Side-chain preferences of a minibinder against a bacterial CsbD family protein

A lone tyrosine, the only aromatic residue in the target sequence, sits midway along a largely helical site lined with leucine, isoleucine, alanine and basic side chains. The target is a bacterial CsbD family protein, and the binder is a 94-residue miniprotein that faces it mainly with its first and third helices. None of these binders has been made or assayed, so all structures and outcomes are computed predictions.

Target sequence: MSNLGERIKGKAEEIYGDAKERLGDALDNEQMQAEGRATELKGEARQEAAKAAERLGGMADEAKGNLKQVAGDLLNNEQMQAEGIAEELKGEARRKANQ

Starting binder sequence: SPEAEFIQILKDSREALIELLKESGFDKRHVALFRRKANRLIDSVAARFEAAGGGLSDDELERIGERALRRMVSIFLAVLAQGRADAAAGLDHD

Folding the sequences together gives this model.
């Protein structure tokens, strides 16, 4: 799947969240508003992640040697992947959206 | 194809927004109105892709997709406003 596809999927998620938040506001439904805002932020994070992946792809060609050496020497386990996934879902979206 | 993928994303968005309307108690008339307008939008985007014959750049595809998604939300909000007006007037029944 291209980075373009991920950017558009992120946009679709963002606008869905916006629509849900606006519907929640119109119905005085605070839970729906909060869920919509969270979905909007998740969509924005997906778009930014896709853009960052494009930038890192260009940079990674230059830095691959150093990163391979460090990562390969230390540890390579499922907990690092699980922490990365959790961080992506939780910290990046919150950090970019909540100031 | 990237065009087919974008059309599918629009269709998926249409269905997700319809489910929001249904879950929020909008009647079938308002849901049908949204679906009809959203379908017309999707058809117009598909026609634009066909007319371009595969000649759209990634930037053009992204711009068209973004505009279509924003338009779909505008349609959603217009239907939302109509449903609220009908409910306030005691006219929502179908």
């Amino acid at each position: 799947m291209s980075n373009l596809g991920e950017r558009i999927k992120g946009k679709a998620e963002e606008i869905y969240g916006d629509a849900k938040e606006r519907l929640g506001d119109a119905l005085d439904n605070e839970q729906m508003q909060a869920e919509g805002r969270a979905t909007e932020l998740k969509g924005e994070a997906r778009q930014e992640a896709a853009k960052a992946a494009e930038r890192l792809g260009g940079m990674a060609d230059e830095a691959k040697g150093n990163l391979k050496q460090v990562a390969g020497d230390l540890l390579n386990n499922e907990q690092m992947q699980a922490e990365g996934i959790a961080e992506e879902l939780k910290g990046e979206a919150r950090r970019k959206a909540n100031q | 194809s990237p065009e087919a993928e974008f059309i599918q994303i629009l269709k998926d968005s249409r269905e997700a927004l319809i489910e929001l309307l249904k879950e929020s108690g909008f009647d079938k008339r308002h849901v049908a109105l949204f679906r009809r307008k959203a379908n017309r939008l999707i058809d117009s985007v598909a026609a634009r892709f066909e007319a371009a014959g595969g000649g759209l750049s990634d930037d053009e595809l992204e711009r068209i997709g973004e505009r279509a998604l924003r338009r779909m939300v505008s349609i959603f909000l217009a239907v939302l406003a109509q449903g609220r007006a009908d409910a306030a007037a005691g006219l929502d029944h179908d």

Each round mutates the best design so far, and all mutations are in the binder.

In round 1, Leu20Ala scores far below the starting design. Leu20, on the binder's first helix, lies against target Tyr16, Lys20 and Leu23, and with alanine there the binder cannot be placed reliably. A methyl group is probably too short to cover this nonpolar patch.

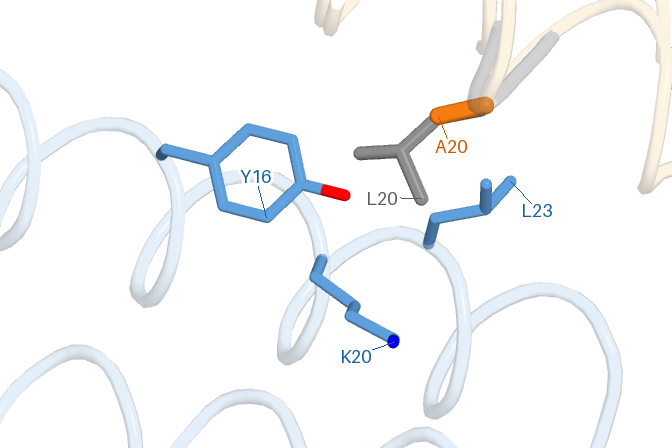
Leu20Ala laid onto the earlier design's pose, with the old side chain gray, the new one orange, and target Tyr16, Lys20 and Leu23 blue. The close-ups each come from a single predicted structure, whose polar contacts are dashed; only those that persist from model to model count as bonds in the text.

In round 2, Leu20Met/Phe76Tyr gives a large predicted loss. Methionine keeps the leucine's partners and adds target Ala19. On the third helix, Phe76 touches target Ala19 and Leu23, whereas tyrosine hydrogen-bonds to the Ala19 backbone and leaves Leu23. A more flexible chain or a hydroxyl in nonpolar surroundings could each be costly, but their effects cannot be separated.

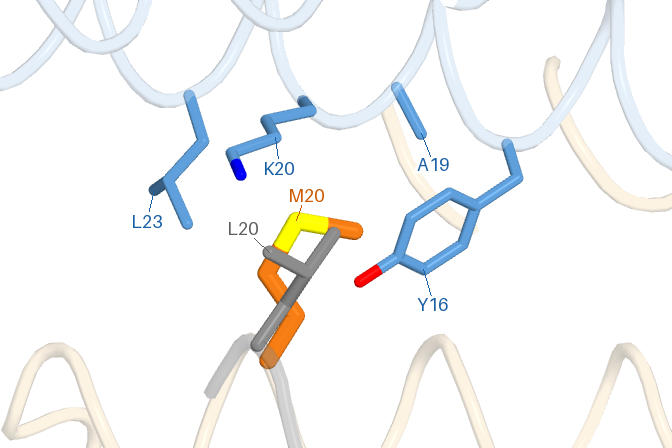
Leu20Met beside target Tyr16, Ala19, Lys20 and Leu23.

Asp58Ile/Arg70Trp, in round 3, comes out far behind in the prediction. In the starting design, Asp58 rests on target Leu4 and Arg70 sits near the like charge of target Lys11. Removing that repulsion might seem helpful, yet the variant has no dependable binding pose, and the earlier contacts do not explain why.

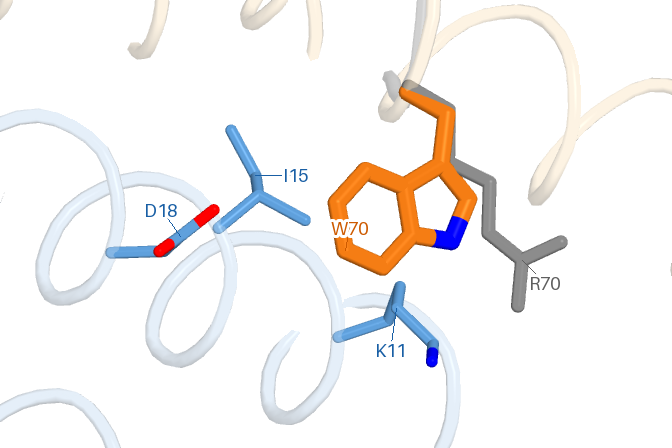
Arg70Trp laid onto the earlier design's pose, near target Lys11, Ile15 and Asp18.

In round 4, Phe6Val/Val73Ala scores above the starting design and becomes the best design so far. Phe6 spans target Leu4 and Ile8, while valine reaches only Ile8; alanine at position 73 still meets target Ile15. Binder Glu62 gains packing against target Arg7, and binder Asp58 leaves Leu4. Less bulk may let the helices settle together more comfortably, although this round isolates neither mutation.

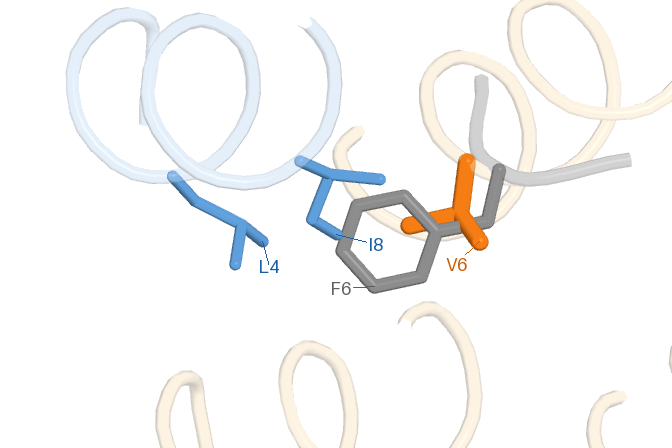
Phe6Val beside target Leu4 and Ile8.

Round 5 introduces Ala16Tyr/Leu20Phe, a large predicted loss. The new tyrosine touches target Tyr16, as alanine does, but phenylalanine keeps only target Lys20 of the leucine's partners. Contacts shift widely: binder Ser13 and Leu69 engage target Tyr16, while binder Val6 and Ala73 lose target Ile8 and Ile15, respectively. The added rings may crowd the target tyrosine and displace the helices.

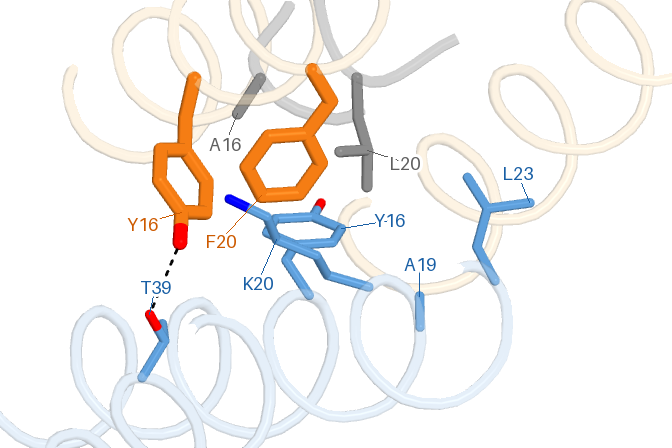
Ala16Tyr/Leu20Phe with target Tyr16, Ala19, Lys20 and Leu23.

Ile9Trp/Ala16Leu, in round 6, scores far below the best design so far. Before the change, Ile9 nestles against target Gly5, Ile8 and Lys9, and Ala16 meets target Tyr16; afterwards, the model finds no convincing arrangement of the complex. Both mutations enlarge side chains that already reach the target, so overfilling is a plausible cause.

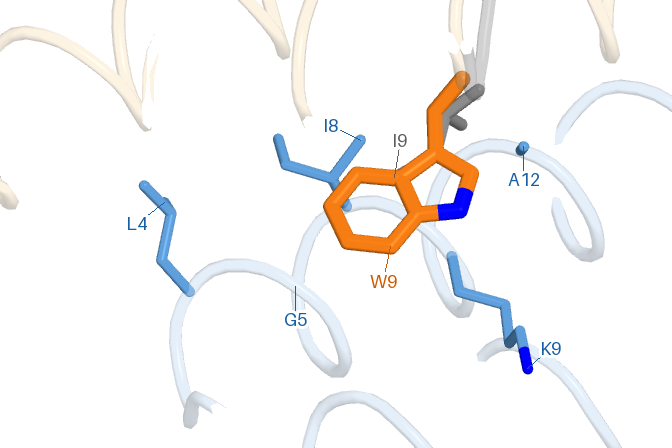
Ile9Trp among target Leu4, Gly5, Ile8, Lys9 and Ala12.

In round 7, Glu5Lys alone brings a large predicted loss. Glu5 lies against target Gly5, near the amino terminus, and with lysine the binder's placement becomes uncertain. An acidic side chain probably suits the start of a helix, where backbone amides are exposed, better than a basic one.

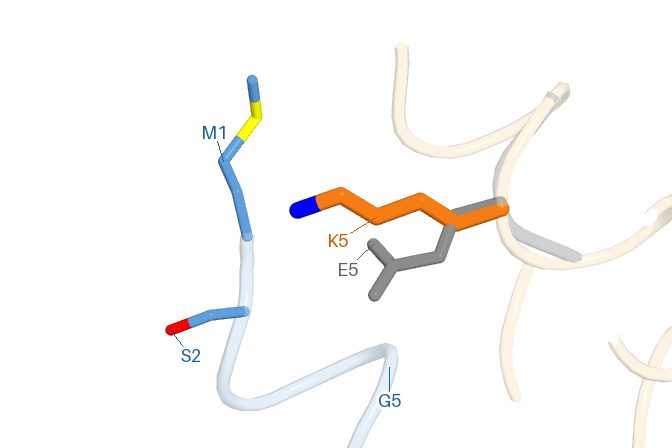
Glu5Lys laid onto the earlier design's pose, near target Met1, Ser2 and Gly5.

Leu17Tyr, in round 8, comes out ahead in the prediction and is carried forward. Leucine at this first-helix position touches only target Tyr16, whereas tyrosine also covers target Ala19. Elsewhere, binder Glu5 gains a hydrogen bond to the backbone of target Ser2, binder Leu20 reaches target Met32, and binder Asp58 returns to target Leu4, although some contacts lapse, including binder Val6 with target Ile8. The ring plausibly fills space left open above the target's small alanine.

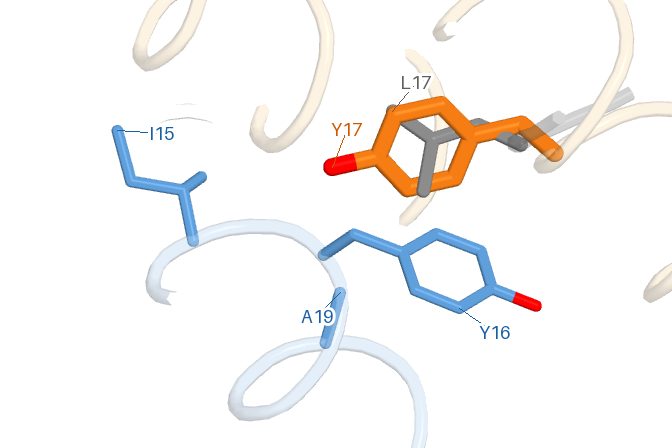
Leu17Tyr beside target Ile15, Tyr16 and Ala19.

In round 9, Glu5Lys/Ala16Val scores below the best design so far. Glu5 by now touches target Met1 and hydrogen-bonds to both the backbone and side chain of target Ser2, while lysine finds no lasting partner. Valine keeps the contact with target Tyr16. Given round 7, losing the glutamate is the likelier cause, though valine may contribute.

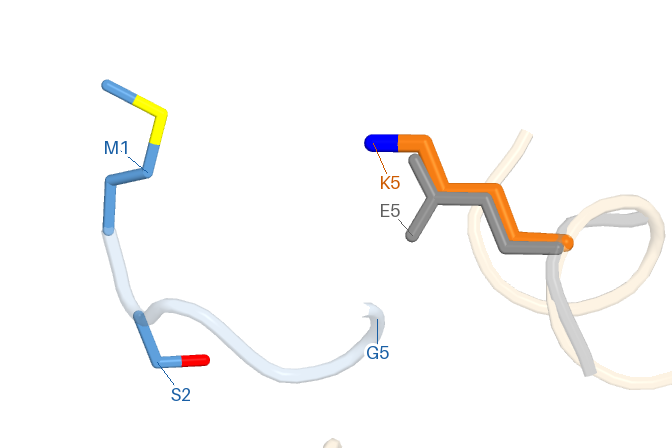
Glu5Lys near target Met1, Ser2 and Gly5.

Round 10 combines Glu5His/Ser24Met, for a predicted loss. Histidine rests on target Gly5 without the hydrogen bonds to target Ser2. Methionine makes fuller contact with target Leu23, Leu27 and Met32, which serine only grazes, but binder Phe26 loses Leu23. The added nonpolar contact may be too little to offset these losses, or may itself displace the phenylalanine.

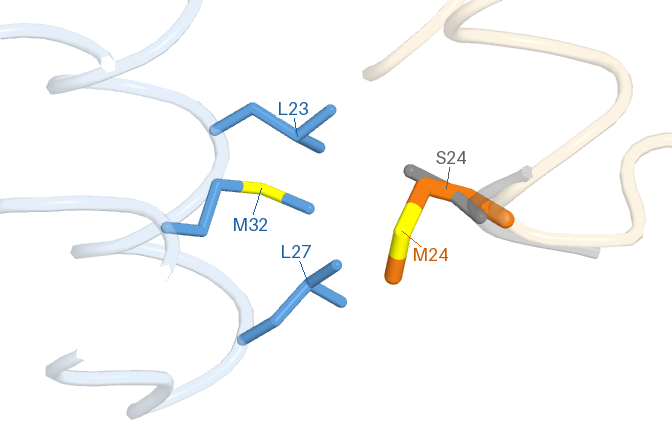
Ser24Met beside target Leu23, Leu27 and Met32.

With Ile9Tyr/Leu20His, round 11 comes out far behind in the prediction. Ile9 normally fits against target Gly5, Ile8 and Lys9, and Leu20 against target Tyr16, Lys20, Leu23 and Met32. The variant cannot be positioned with confidence, which suggests that at least one of these aliphatic sites tolerates a polar ring poorly.

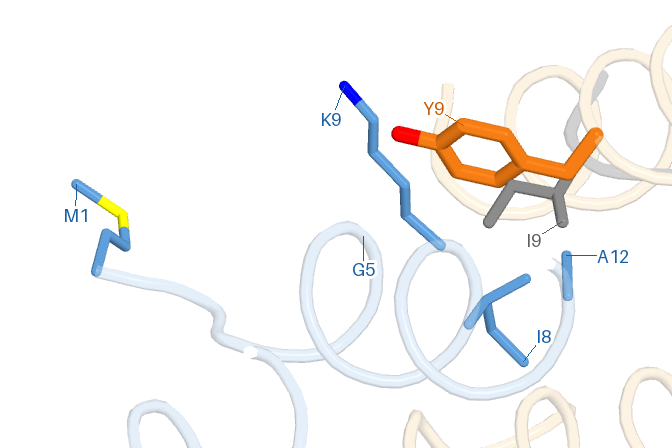
Ile9Tyr among target Met1, Gly5, Ile8, Lys9 and Ala12.

In round 12, Phe76Met scores about level with the best design so far and is not kept. Methionine holds the contact with target Ala19 but gives up target Leu23. The ring therefore seems dispensable, and losing this Leu23 contact is unlikely by itself to account for round 2.

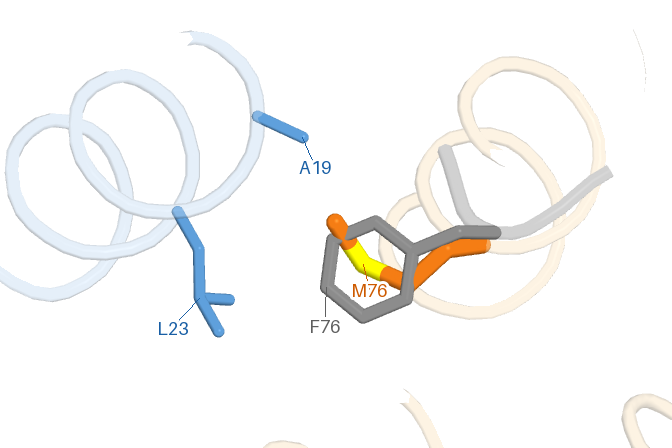
Phe76Met beside target Ala19 and Leu23.

Pro2Lys/Leu80Ala, in round 13, gives a predicted gain, and both mutations are kept. Lysine lies against target Leu4, which proline scarcely reaches. At the other end of the site, alanine largely withdraws from target Leu23, while binder Arg84 gains target Leu27. The lysine's long hydrocarbon stem may add useful packing, or the smaller residue at position 80 may let the third helix approach more closely; neither is tested alone.

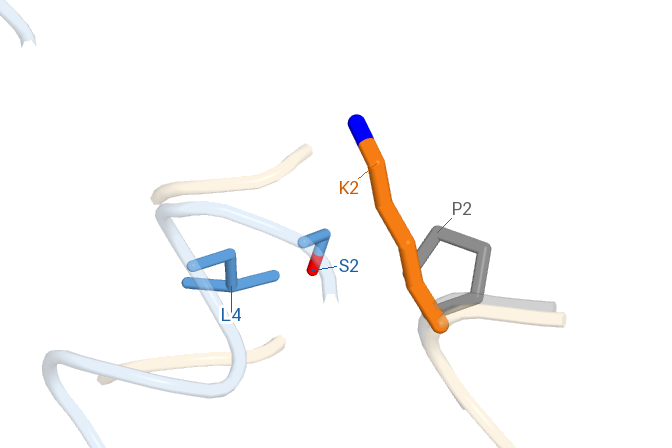
Pro2Lys near target Ser2 and Leu4.

In round 14, Ala16Asn/Arg84Ile comes out behind in the prediction. Arg84 hydrogen-bonds to the backbone of target Ala26 and lies along Ala26 and Leu27, whereas isoleucine retains only Leu27. Asparagine still meets target Tyr16. The missing hydrogen bond is a plausible cause, since arginine suits the free carbonyls at a helix end, but a polar amide against the tyrosine could also matter.

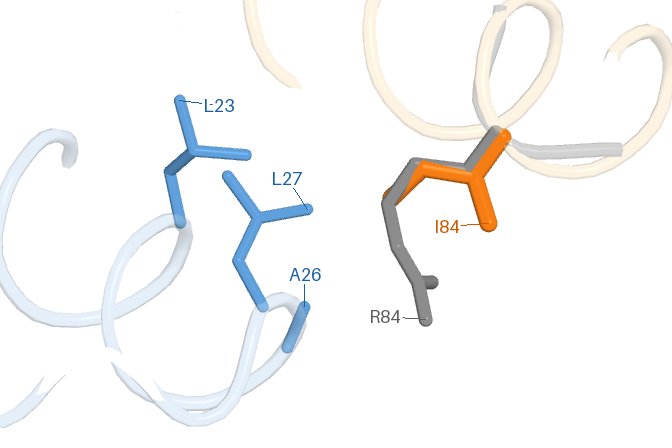
Arg84Ile beside target Leu23, Ala26 and Leu27.

Round 15 makes the reversion Ala73Val, which leaves the prediction essentially unchanged, so alanine stays. Valine sits against target Ile15, which alanine now only brushes, but binder Phe76, Leu77 and Arg84 lose target Leu23, Arg22 and Leu27, respectively. Either small residue appears acceptable. This hints that Phe6Val matters more in round 4, although the surrounding sequence has since changed.

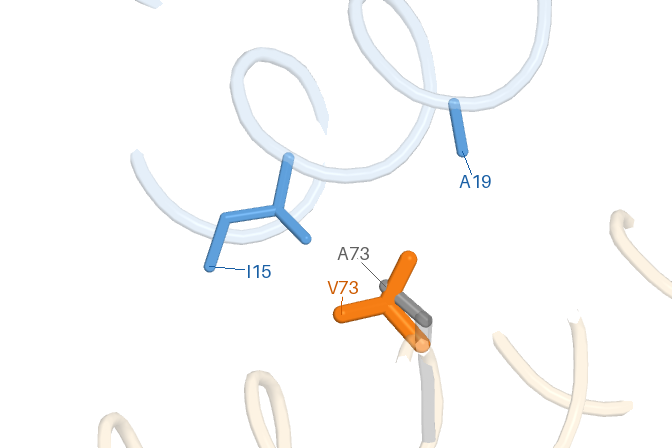
Ala73Val beside target Ile15 and Ala19.

In round 16, Phe26Met/Glu66Met scores on a par with the best design so far and is not adopted. Phe26 reaches target Leu23 from a loop, where methionine makes no consistent contact. At position 66, methionine gives up the salt bridge to target Lys11 but lies against both Lys11 and target Ile8, while binder Arg70 loses target Ile15. The changes may cancel, or each may matter little.

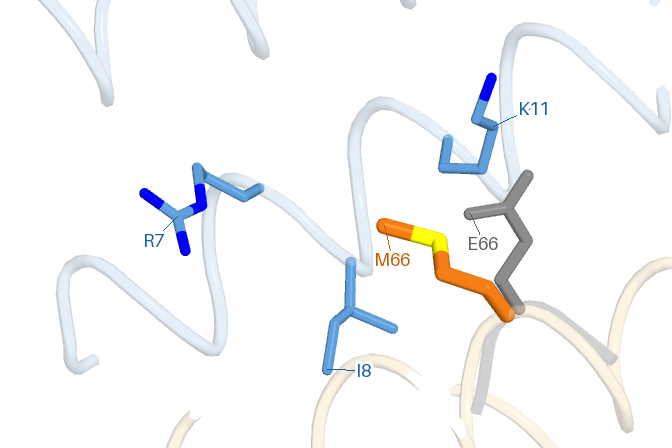
Glu66Met near target Arg7, Ile8 and Lys11.

The best design overall is that of round 13, which carries Pro2Lys/Phe6Val/Leu17Tyr/Val73Ala/Leu80Ala. It scores far above the starting design, and its interface is modelled with confidence.

Its sequence: SKEAEVIQILKDSREAYIELLKESGFDKRHVALFRRKANRLIDSVAARFEAAGGGLSDDELERIGERALRRMASIFLAVAAQGRADAAAGLDHD

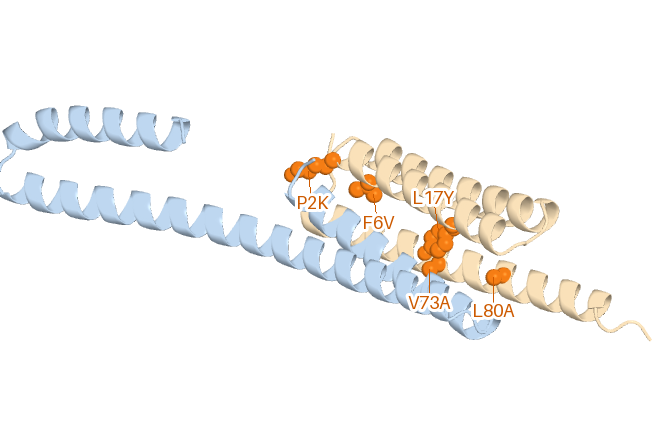
The whole final complex, with the target pale blue, the binder pale orange and the side chains that differ from the start as orange spheres.

Against this target, the predictions favor a closely fitted nonpolar center with hydrogen bonds at both ends. On the binder's first helix, they favor leucine at position 20 against target Tyr16 and Leu23, tyrosine at 17 over target Tyr16 and Ala19, and, judging from paired mutations only, isoleucine at 9 and alanine at 16. At the ends, they favor binder Glu5 bonding to target Ser2 and, less certainly, binder Arg84 bonding to the backbone of target Ala26. Binder Leu61, Glu62, Leu69 and Leu77 also line the interface, but are never varied.

More contact does not reliably improve the prediction. The best design has small residues at binder positions 6, 73 and 80, position 73 accepts alanine or valine, and position 76 accepts phenylalanine or methionine. The predictions argue against shortening Leu20 or placing lysine at position 5 and, with less certainty about the individual causes, against added bulk at 9 or 16, rings at 20, and hydrophobic replacement of Asp58 and Arg70 together.